# A nanobody against an Actinomadura LysR substrate-binding domain-containing protein

Target sequence: MAGGTPVWSEKNGSYVASRPSWKAPAEQIGTTRAVVRAAGPDGVALMPIAFMRIVPMLSADVHAVSPNHHYLSLVPAPPEFIEDRRLLNAAVRGPRSRKPGLEEFRRALGRVGVTVACTLPWDRRGIALLDAAGWTERKRIRMLVCSFPPKG

Starting nanobody, numbered sequentially rather than by an antibody scheme: QVQLVESGGGLVQAGGSLRLSCAASGSIGSIEAMGWYRQAPGKERELVAAISSGGSIDYADSVKGRFTISRDNAKNTVYLQMNSLKPEDTAVYYCNFFIALGDDDDGGFDFYWGKGTPVTVSS

Modelled complex:
């Protein structure tokens, strides 16, 4: 799985998913690879779903919060597990997404064990939420702006 | 399927201007953001400008004050006005749209990319 050929979303405007030699847009793959590296060994990456779905193709050790956009509707899991992940996904989905409350977001980050959380650069409400949660170490990683857990 | 068509590229002398357009056609979900990236030969593709559905704008530092992104939501079109062009702006320019994959729930969003339009700025 890790390091293999990426599989494309069928709704992508590219025709690549239907052709064996065609690959995911290099920018999305490159961004995801860099975030996986930043997540660290056995890390857990939170990103918009367009990037999280690529994580399993690039790493056996780093996990996405939600590895594909149907994951949470299919997994037989307790409500808290599902709610934490829905809440985290909404936080980074984009600027129009309803953002969770700060305390529940901070708790979900901890319970899920997120090691890197990335938003789109223009998702200012998502960035502000991470900032308020104490995730103030931040850098641009290609297509994304990534925040890291507070020290100590 | 969604198709993105860029236009407005070409050859221009340094100090000149170009206006890029990118229109989306086909069956489109909700558009969260529209943007422009560029890729010079031998370099990684980089963000030039993006505009969200809520009006937030992000520019690369190298183009601030020279480039202006705008949109026409009724036409699903994004524009890039490029002024005071420099040879280092020479690149293939790609538009992209960040579009909903389905309904509001767990569907998420994905990027759709245009084929690119070349811009060459000569000295």
């Amino acid at each position: 799985m890790a390091g293999g050929t990426p599989v494309w979303s069928e709704k992508n405007g590219s025709y690549v998913a239907s052709r064996p030699s065609w690959k995911a847009p290099a920018e999305q793959i490159g961004t995801t690879r860099a975030v996986v590296r930043a997540a660290g060994p056995d890390g857990v990456a939170l990103m918009p779903i367009a990037f999280m779905r690529i994580v399993p193709m690039l790493s056996a050790d780093v996990h996405a919060v939600s590895p594909n956009h149907h994951y949470l509707s299919l997994v037989p899991a307790p409500p808290e597990f599902i709610e934490d992940r829905r809440l985290l996904n909404a936080a980074v989905r984009g600027p129009r997404s309803r953002k969770p409350g700060l305390e529940e977001f901070r708790r979900a980050l901890g319970r899920v064990g997120v090691t890197v959380a990335c938003t789109l650069p223009w998702d200012r409400r998502g960035i502000a939420l991470l900032d308020a949660a104490g995730w103030t170490e931040r850098k641009r990683i290609r297509m994304l702006v990534c925040s890291f857990p507070p020290k100590g | 399927q969604v198709q993105l068509v860029e236009s407005g590229g070409g050859l221009v002398q340094a100090g000149g201007s170009l206006r890029l357009s990118c229109a989306a056609s086909g069956s489109i979900g909700s558009i969260e953001a529209m943007g422009w990236y560029r890729q010079a030969p031998g370099k990684e593709r980089e963000l030039v400008a993006a505009i969200s559905s809520g009006g937030s704008i992000d520019y690369a530092d190298s183009v601030k004050g020279r480039f202006t992104i705008s949109r026409d939501n009724a036409k699903n079109t994004v524009y890039l006005q490029m002024n005071s062009l420099k040879p280092e702006d020479t690149a293939v320019y790609y538009c992209n749209f960040f579009i909903a994959l389905g309904d509001d729930d767990d569907g998420g969003f994905d990027f759709y990319w245009g084929k690119g339009t070349p811009v060459t700025v000569s000295s």

All structures and outcomes here come from prediction, and no affinity has been measured.

## Acidic residues and loop glycines

D106S presumably makes the binder inferior to its parent, the starting design. In CDR3, D106 forms a salt bridge with target R86. Serine is uncharged, and the variant has no reliable placement on the target, which suggests that the charge pair matters.

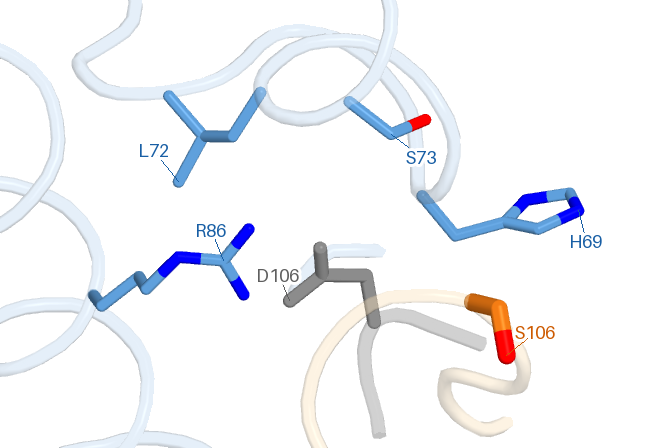
D106S near target H69 and R86, with the old side chain gray, the new one orange and target residues blue. Throughout, dashed lines are the polar contacts of just the one model drawn; the text counts only contacts that most of the models share.

With D58Y, predicted binding goes down. The parent's D58, in CDR2, pairs with target R140. Tyrosine trades that charge for a bulky ring, and either change could explain why the modelled complex becomes uncertain.

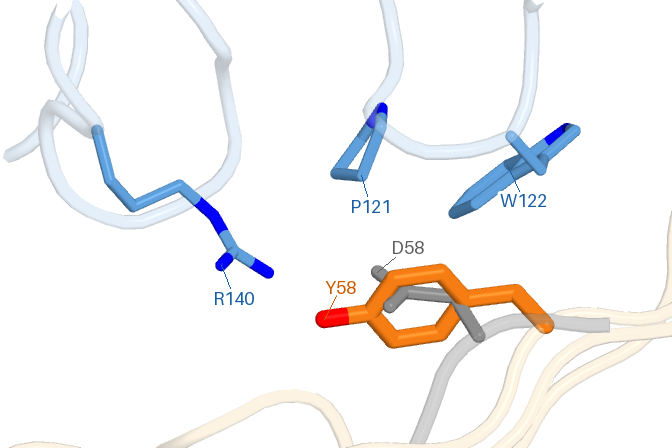
D58Y near target P121, W122 and R140.

G102Y with G107Y is a predicted step backward. Of these CDR3 glycines, G102 has no consistent contact and G107 only grazes target H69. The variant finds no convincing pose. The rings may crowd the loop or restrict its backbone, but their effects cannot be separated.

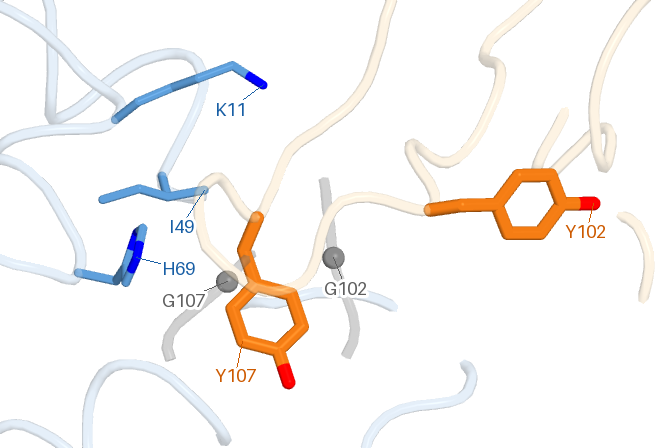
G102Y and G107Y near target K11, I49 and H69.

## The target's R53 and R96

Under S53N with D110L, computed affinity moves downward. Binder S53, in CDR2, lies against target R96 and hydrogen-bonds to it. D110, in CDR3, hydrogen-bonds to target Q28, rests on target A50 and forms a salt bridge with target R53. Leucine can make neither polar interaction, though either substitution may contribute to the unresolved pose.

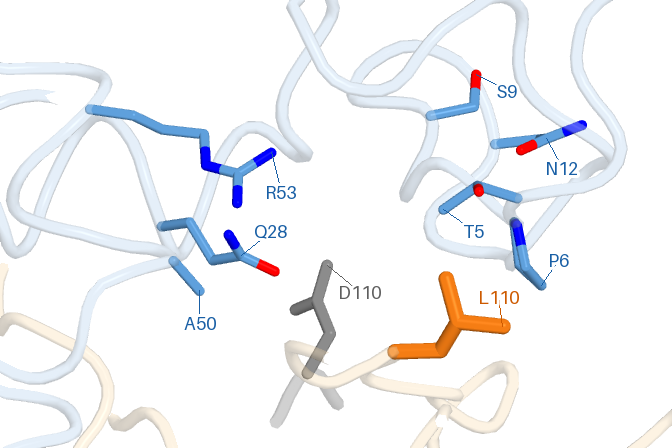
D110L near target Q28, A50 and R53.

S53V alone presumably leaves the binder weaker than the parent. Valine lacks a hydroxyl to offer target R96 and adds a branch, and the docking becomes unreliable. A small polar residue seems to suit this spot.

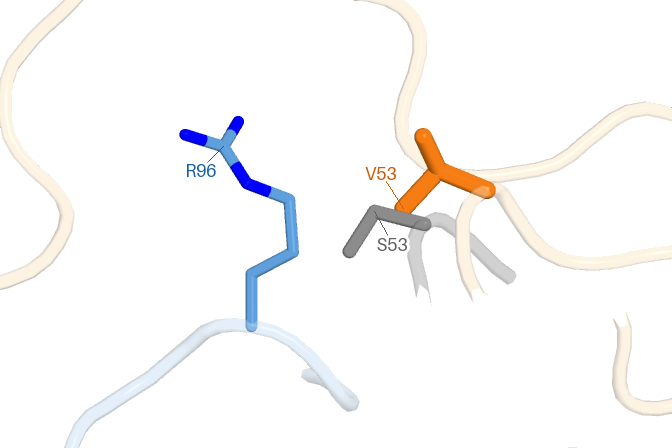
S53V beside target R96.

## The target's H69 and the R93–R96 stretch

With G107N and F109Y, predicted binding goes up, and both are carried into a new parent. N107 settles against target H69, which glycine hardly reached. F109 lay against target R93, whereas Y109 only brushes it, along with target I49 and A50. Elsewhere, binder E32 loses its hydrogen bond to the target R96 backbone, and binder S53 stops packing there. The H69 contact may account for the gain, but neither substitution is tested alone.

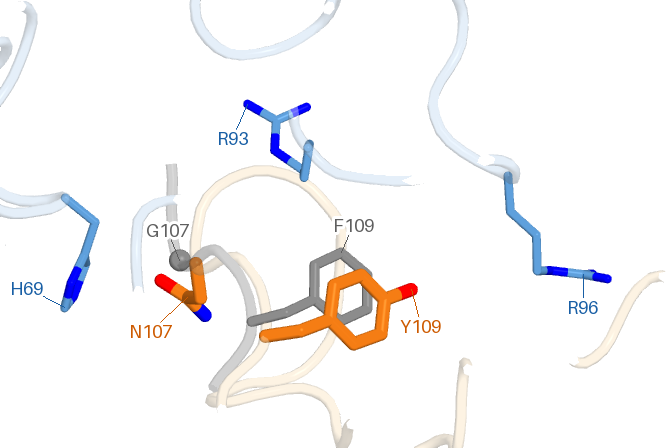
G107N and F109Y near target H69, R93 and R96.

E32I is a large step backward in predicted binding. In this parent, E32 of CDR1 rests on target P95, while the variant has no dependable pose. Losing that packing hardly explains so large a drop. An acid may simply suit the neighborhood of target R96 better than a branched hydrocarbon.

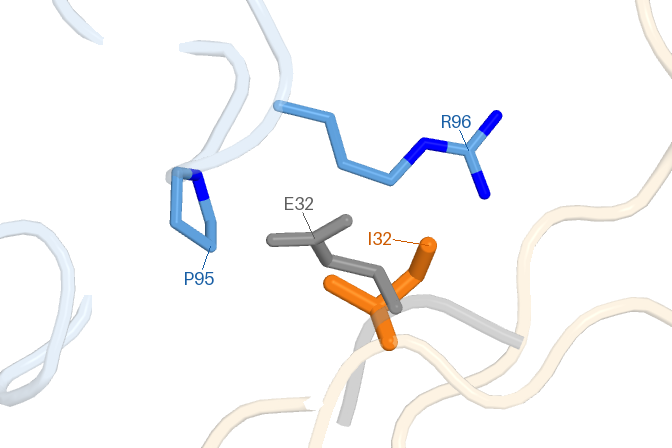
E32I beside target P95 and R96.

## CDR3 around the target's I49–R53 helix

Under L101M, modelled affinity falls. L101 makes only glancing contact with target I49 and R53, yet the more flexible methionine leaves the binder's placement in doubt. The contacts do not explain this result.

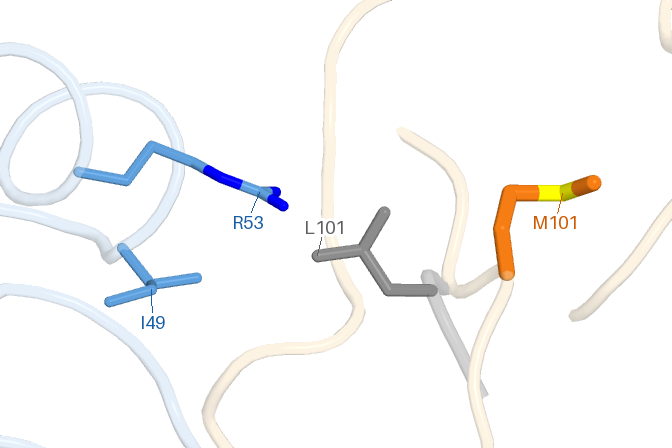
L101M near target I49 and R53, with the variant overlaid on the earlier design's pose.

Y109V with D110Y presumably makes the binder far inferior to the parent. Valine removes a ring that skims target I49, A50 and R93, while tyrosine replaces the acid that engages target Q28 and R53. No credible pose emerges. The lost charge is again a suspect, and again is not isolated.

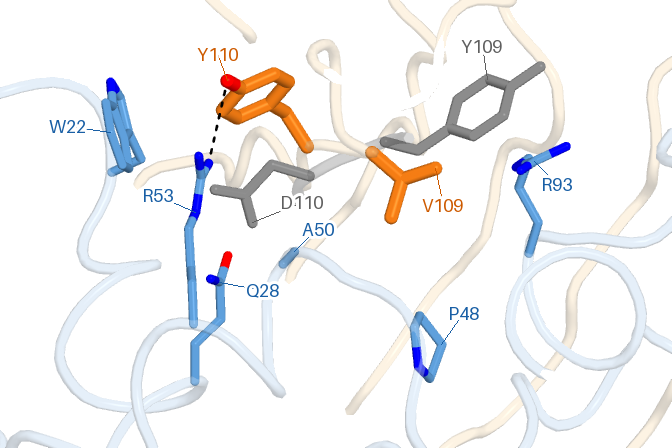
Y109V and D110Y near target Q28, A50, R53 and R93.

With S56G and F111Y, predicted binding drops sharply. S56, in CDR2, has no lasting contact, but F111, in CDR3, nestles among target Q28, F51, L120, W122 and M143. The variant cannot be placed with confidence. A hydroxyl may be costly in this largely nonpolar pocket, although glycine could also loosen CDR2.

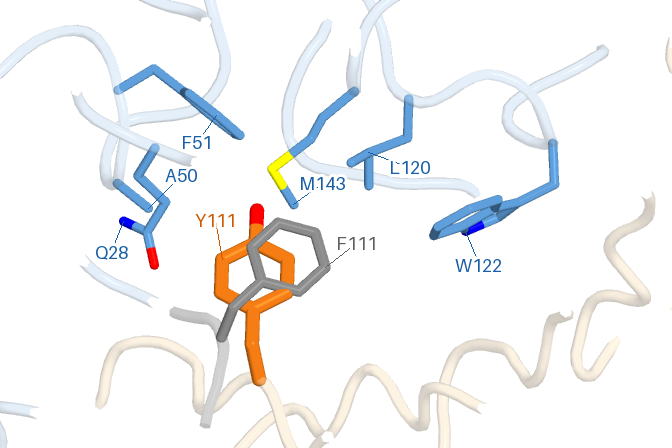
F111Y among target Q28, F51, L120, W122 and M143.

## The target's L120–R124 segment

D58E is a predicted improvement and joins the parent. By now, binder D58 no longer pairs with target R140 and only skims target P121. E58 lies against P121 and forms a salt bridge with target R124, and binder I57 regains a backbone hydrogen bond to that arginine. Unlike tyrosine, glutamate adds reach while keeping the charge, which probably explains the difference.

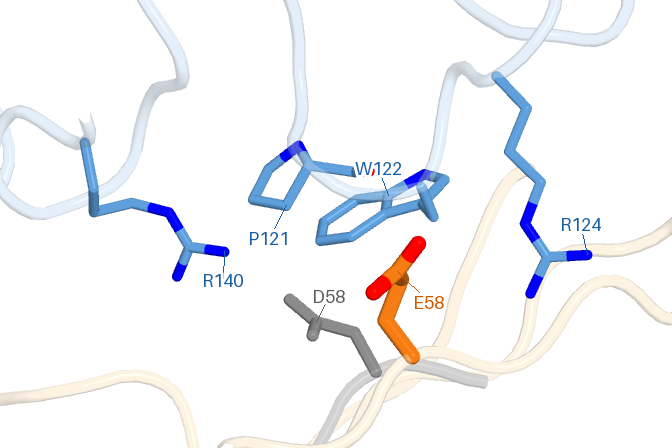
D58E near target P121, W122, R124 and R140.

Under F98Y, computed affinity moves upward, and the substitution is kept. This CDR3 ring still rests on target L120, and its new hydroxyl hydrogen-bonds to the backbone of target R93. The polar group likely helps because it finds a partner without sacrificing the packing.

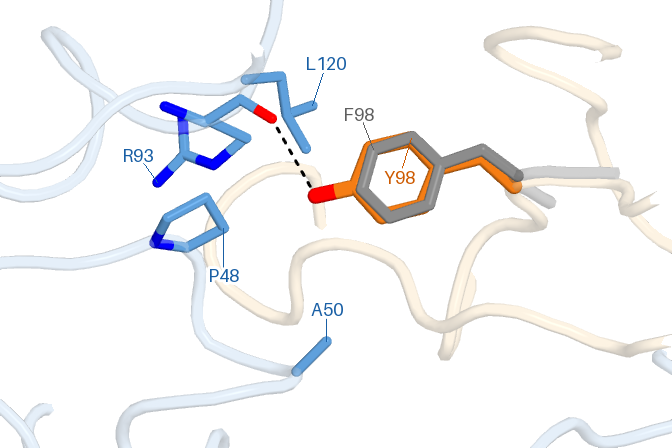
F98Y near target R93 and L120.

G54Y with Y98E presumably makes the binder much weaker than the parent. G54, in CDR2, only grazes target R96, whereas Y98 links target L120 and the R93 backbone. The modelled pose becomes unreliable. Glutamate removes the ring and brings a charge beside leucine, a plausible cause, though the bulk of Y54 may also hurt.

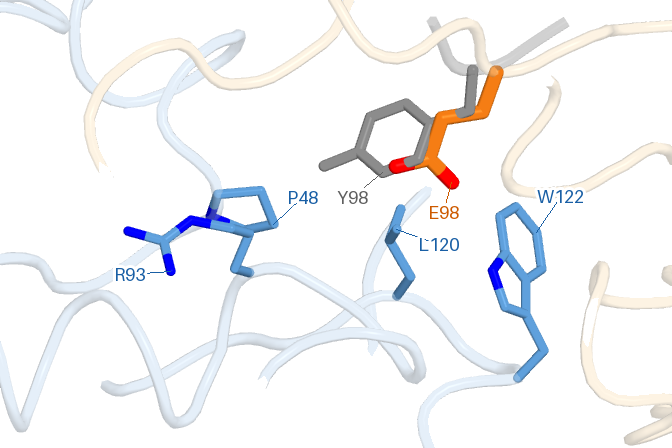
Y98E near target R93, L120 and W122.

## CDR3 and the target's R53, R86 and R93

With D106P, predicted binding declines. D106 now packs against target R86 and forms salt bridges with both R86 and R93. Proline merely brushes target H69 and R93, the binder shifts, and its D105 loses a backbone hydrogen bond to R93. As with serine, the missing charge is a likely cause, perhaps compounded by a stiffer backbone.

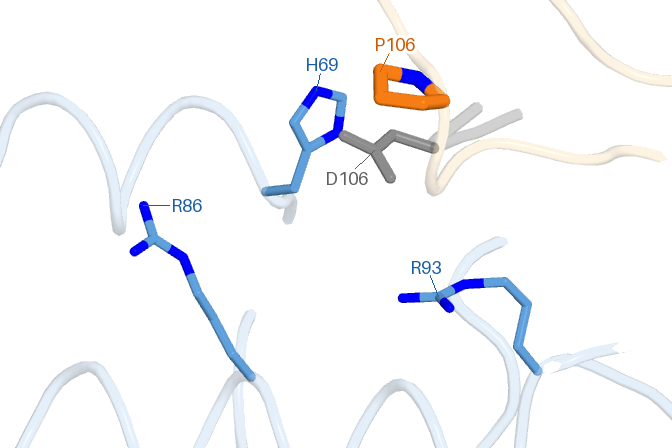
D106P near target H69, R86 and R93.

D110F is a major step backward in modelled binding. Phenylalanine gives up the aspartate's contacts with target Q28 and A50, and only faint contact with target R53 replaces the salt bridge. The binder moves, and although its F111 reaches target A50, its D106 loses both salt bridges and its W113 loses a hydrogen bond to Q28. This single substitution suggests that D110 holds the wider interface in position.

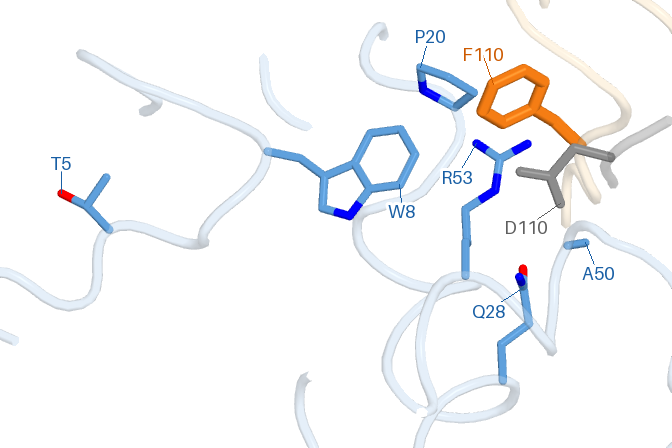
D110F near target Q28, A50 and R53.

Under A50I with D105E, predicted affinity rises, and both pass into the parent. Binder position 50, in CDR2, touches target W122 before and after, now with a larger hydrophobic side chain. In CDR3, E105 keeps the aspartate's salt bridge and backbone hydrogen bond to target R93, and adds packing against it and a hydrogen bond to target S97. Either substitution, or both, could supply the gain.

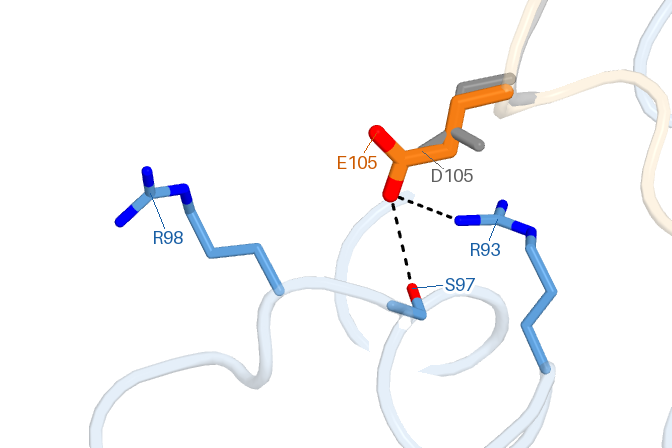
D105E near target R93, S97 and R98.

Y109K presumably leaves the binder inferior to the parent. Y109 now lies against target R93, whereas lysine hydrogen-bonds to its backbone and the pose shifts. Binder E32, S52 and Y98 gain contacts with target W122, but binder E58 loses its own. Binder E32 also leaves target R96, and Y98 loses its hydrogen bond to R93. A ring seems to suit this arginine better than another positive charge.

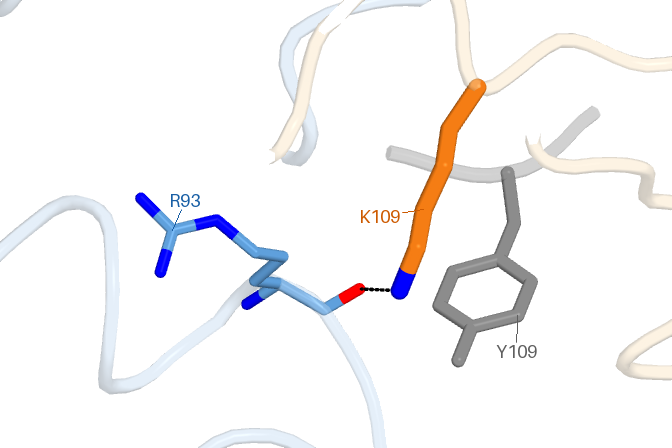
Y109K beside target R93.

## What the target asks of a binder

The best design carries A50I, D58E, F98Y, D105E, G107N and F109Y. It has a confidently modelled interface and is predicted to bind far better than the start.

Final sequence: QVQLVESGGGLVQAGGSLRLSCAASGSIGSIEAMGWYRQAPGKERELVAIISSGGSIEYADSVKGRFTISRDNAKNTVYLQMNSLKPEDTAVYYCNFYIALGDDEDNGYDFYWGKGTPVTVSS

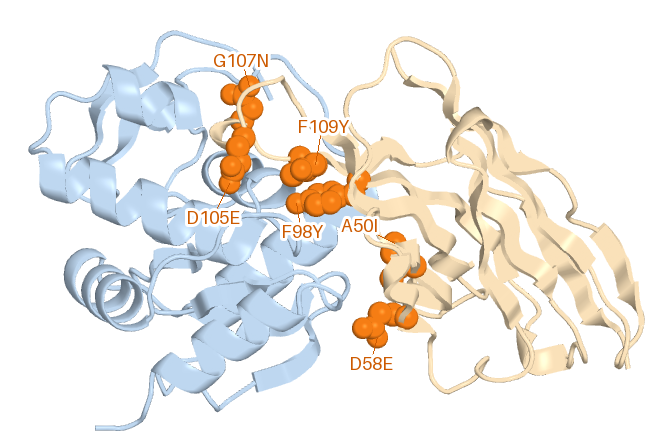
The final complex, with the target pale blue, the binder pale orange and side chains that differ from the start as orange spheres.

The predictions favor acids facing the target's arginines: binder D110 at R53, D106 at R86 and R93, E105 at R93 and E58 at R124. Glutamate gives useful reach at 58 and possibly at 105, and binder E32 is best retained beside target P95 and R96.

They also favor ring packing. Binder F111 occupies the pocket lined by target F51, L120, W122 and M143, and framework W113 meets target P25, Q28 and M143. Binder Y98 combines packing on target L120 with a backbone hydrogen bond, and Y109 rests on target R93. Binder I50 and N107 are supported only as members of pairs.

The substitutions to avoid, by these predictions, are those that neutralize the acids at binder 32, 58, 106 or 110, above all a ring at 110, along with valine at 53, methionine at 101 and lysine at 109. Paired variants also advise caution with a hydroxyl at 111, loss of the ring at 98 and tyrosines in place of loop glycines.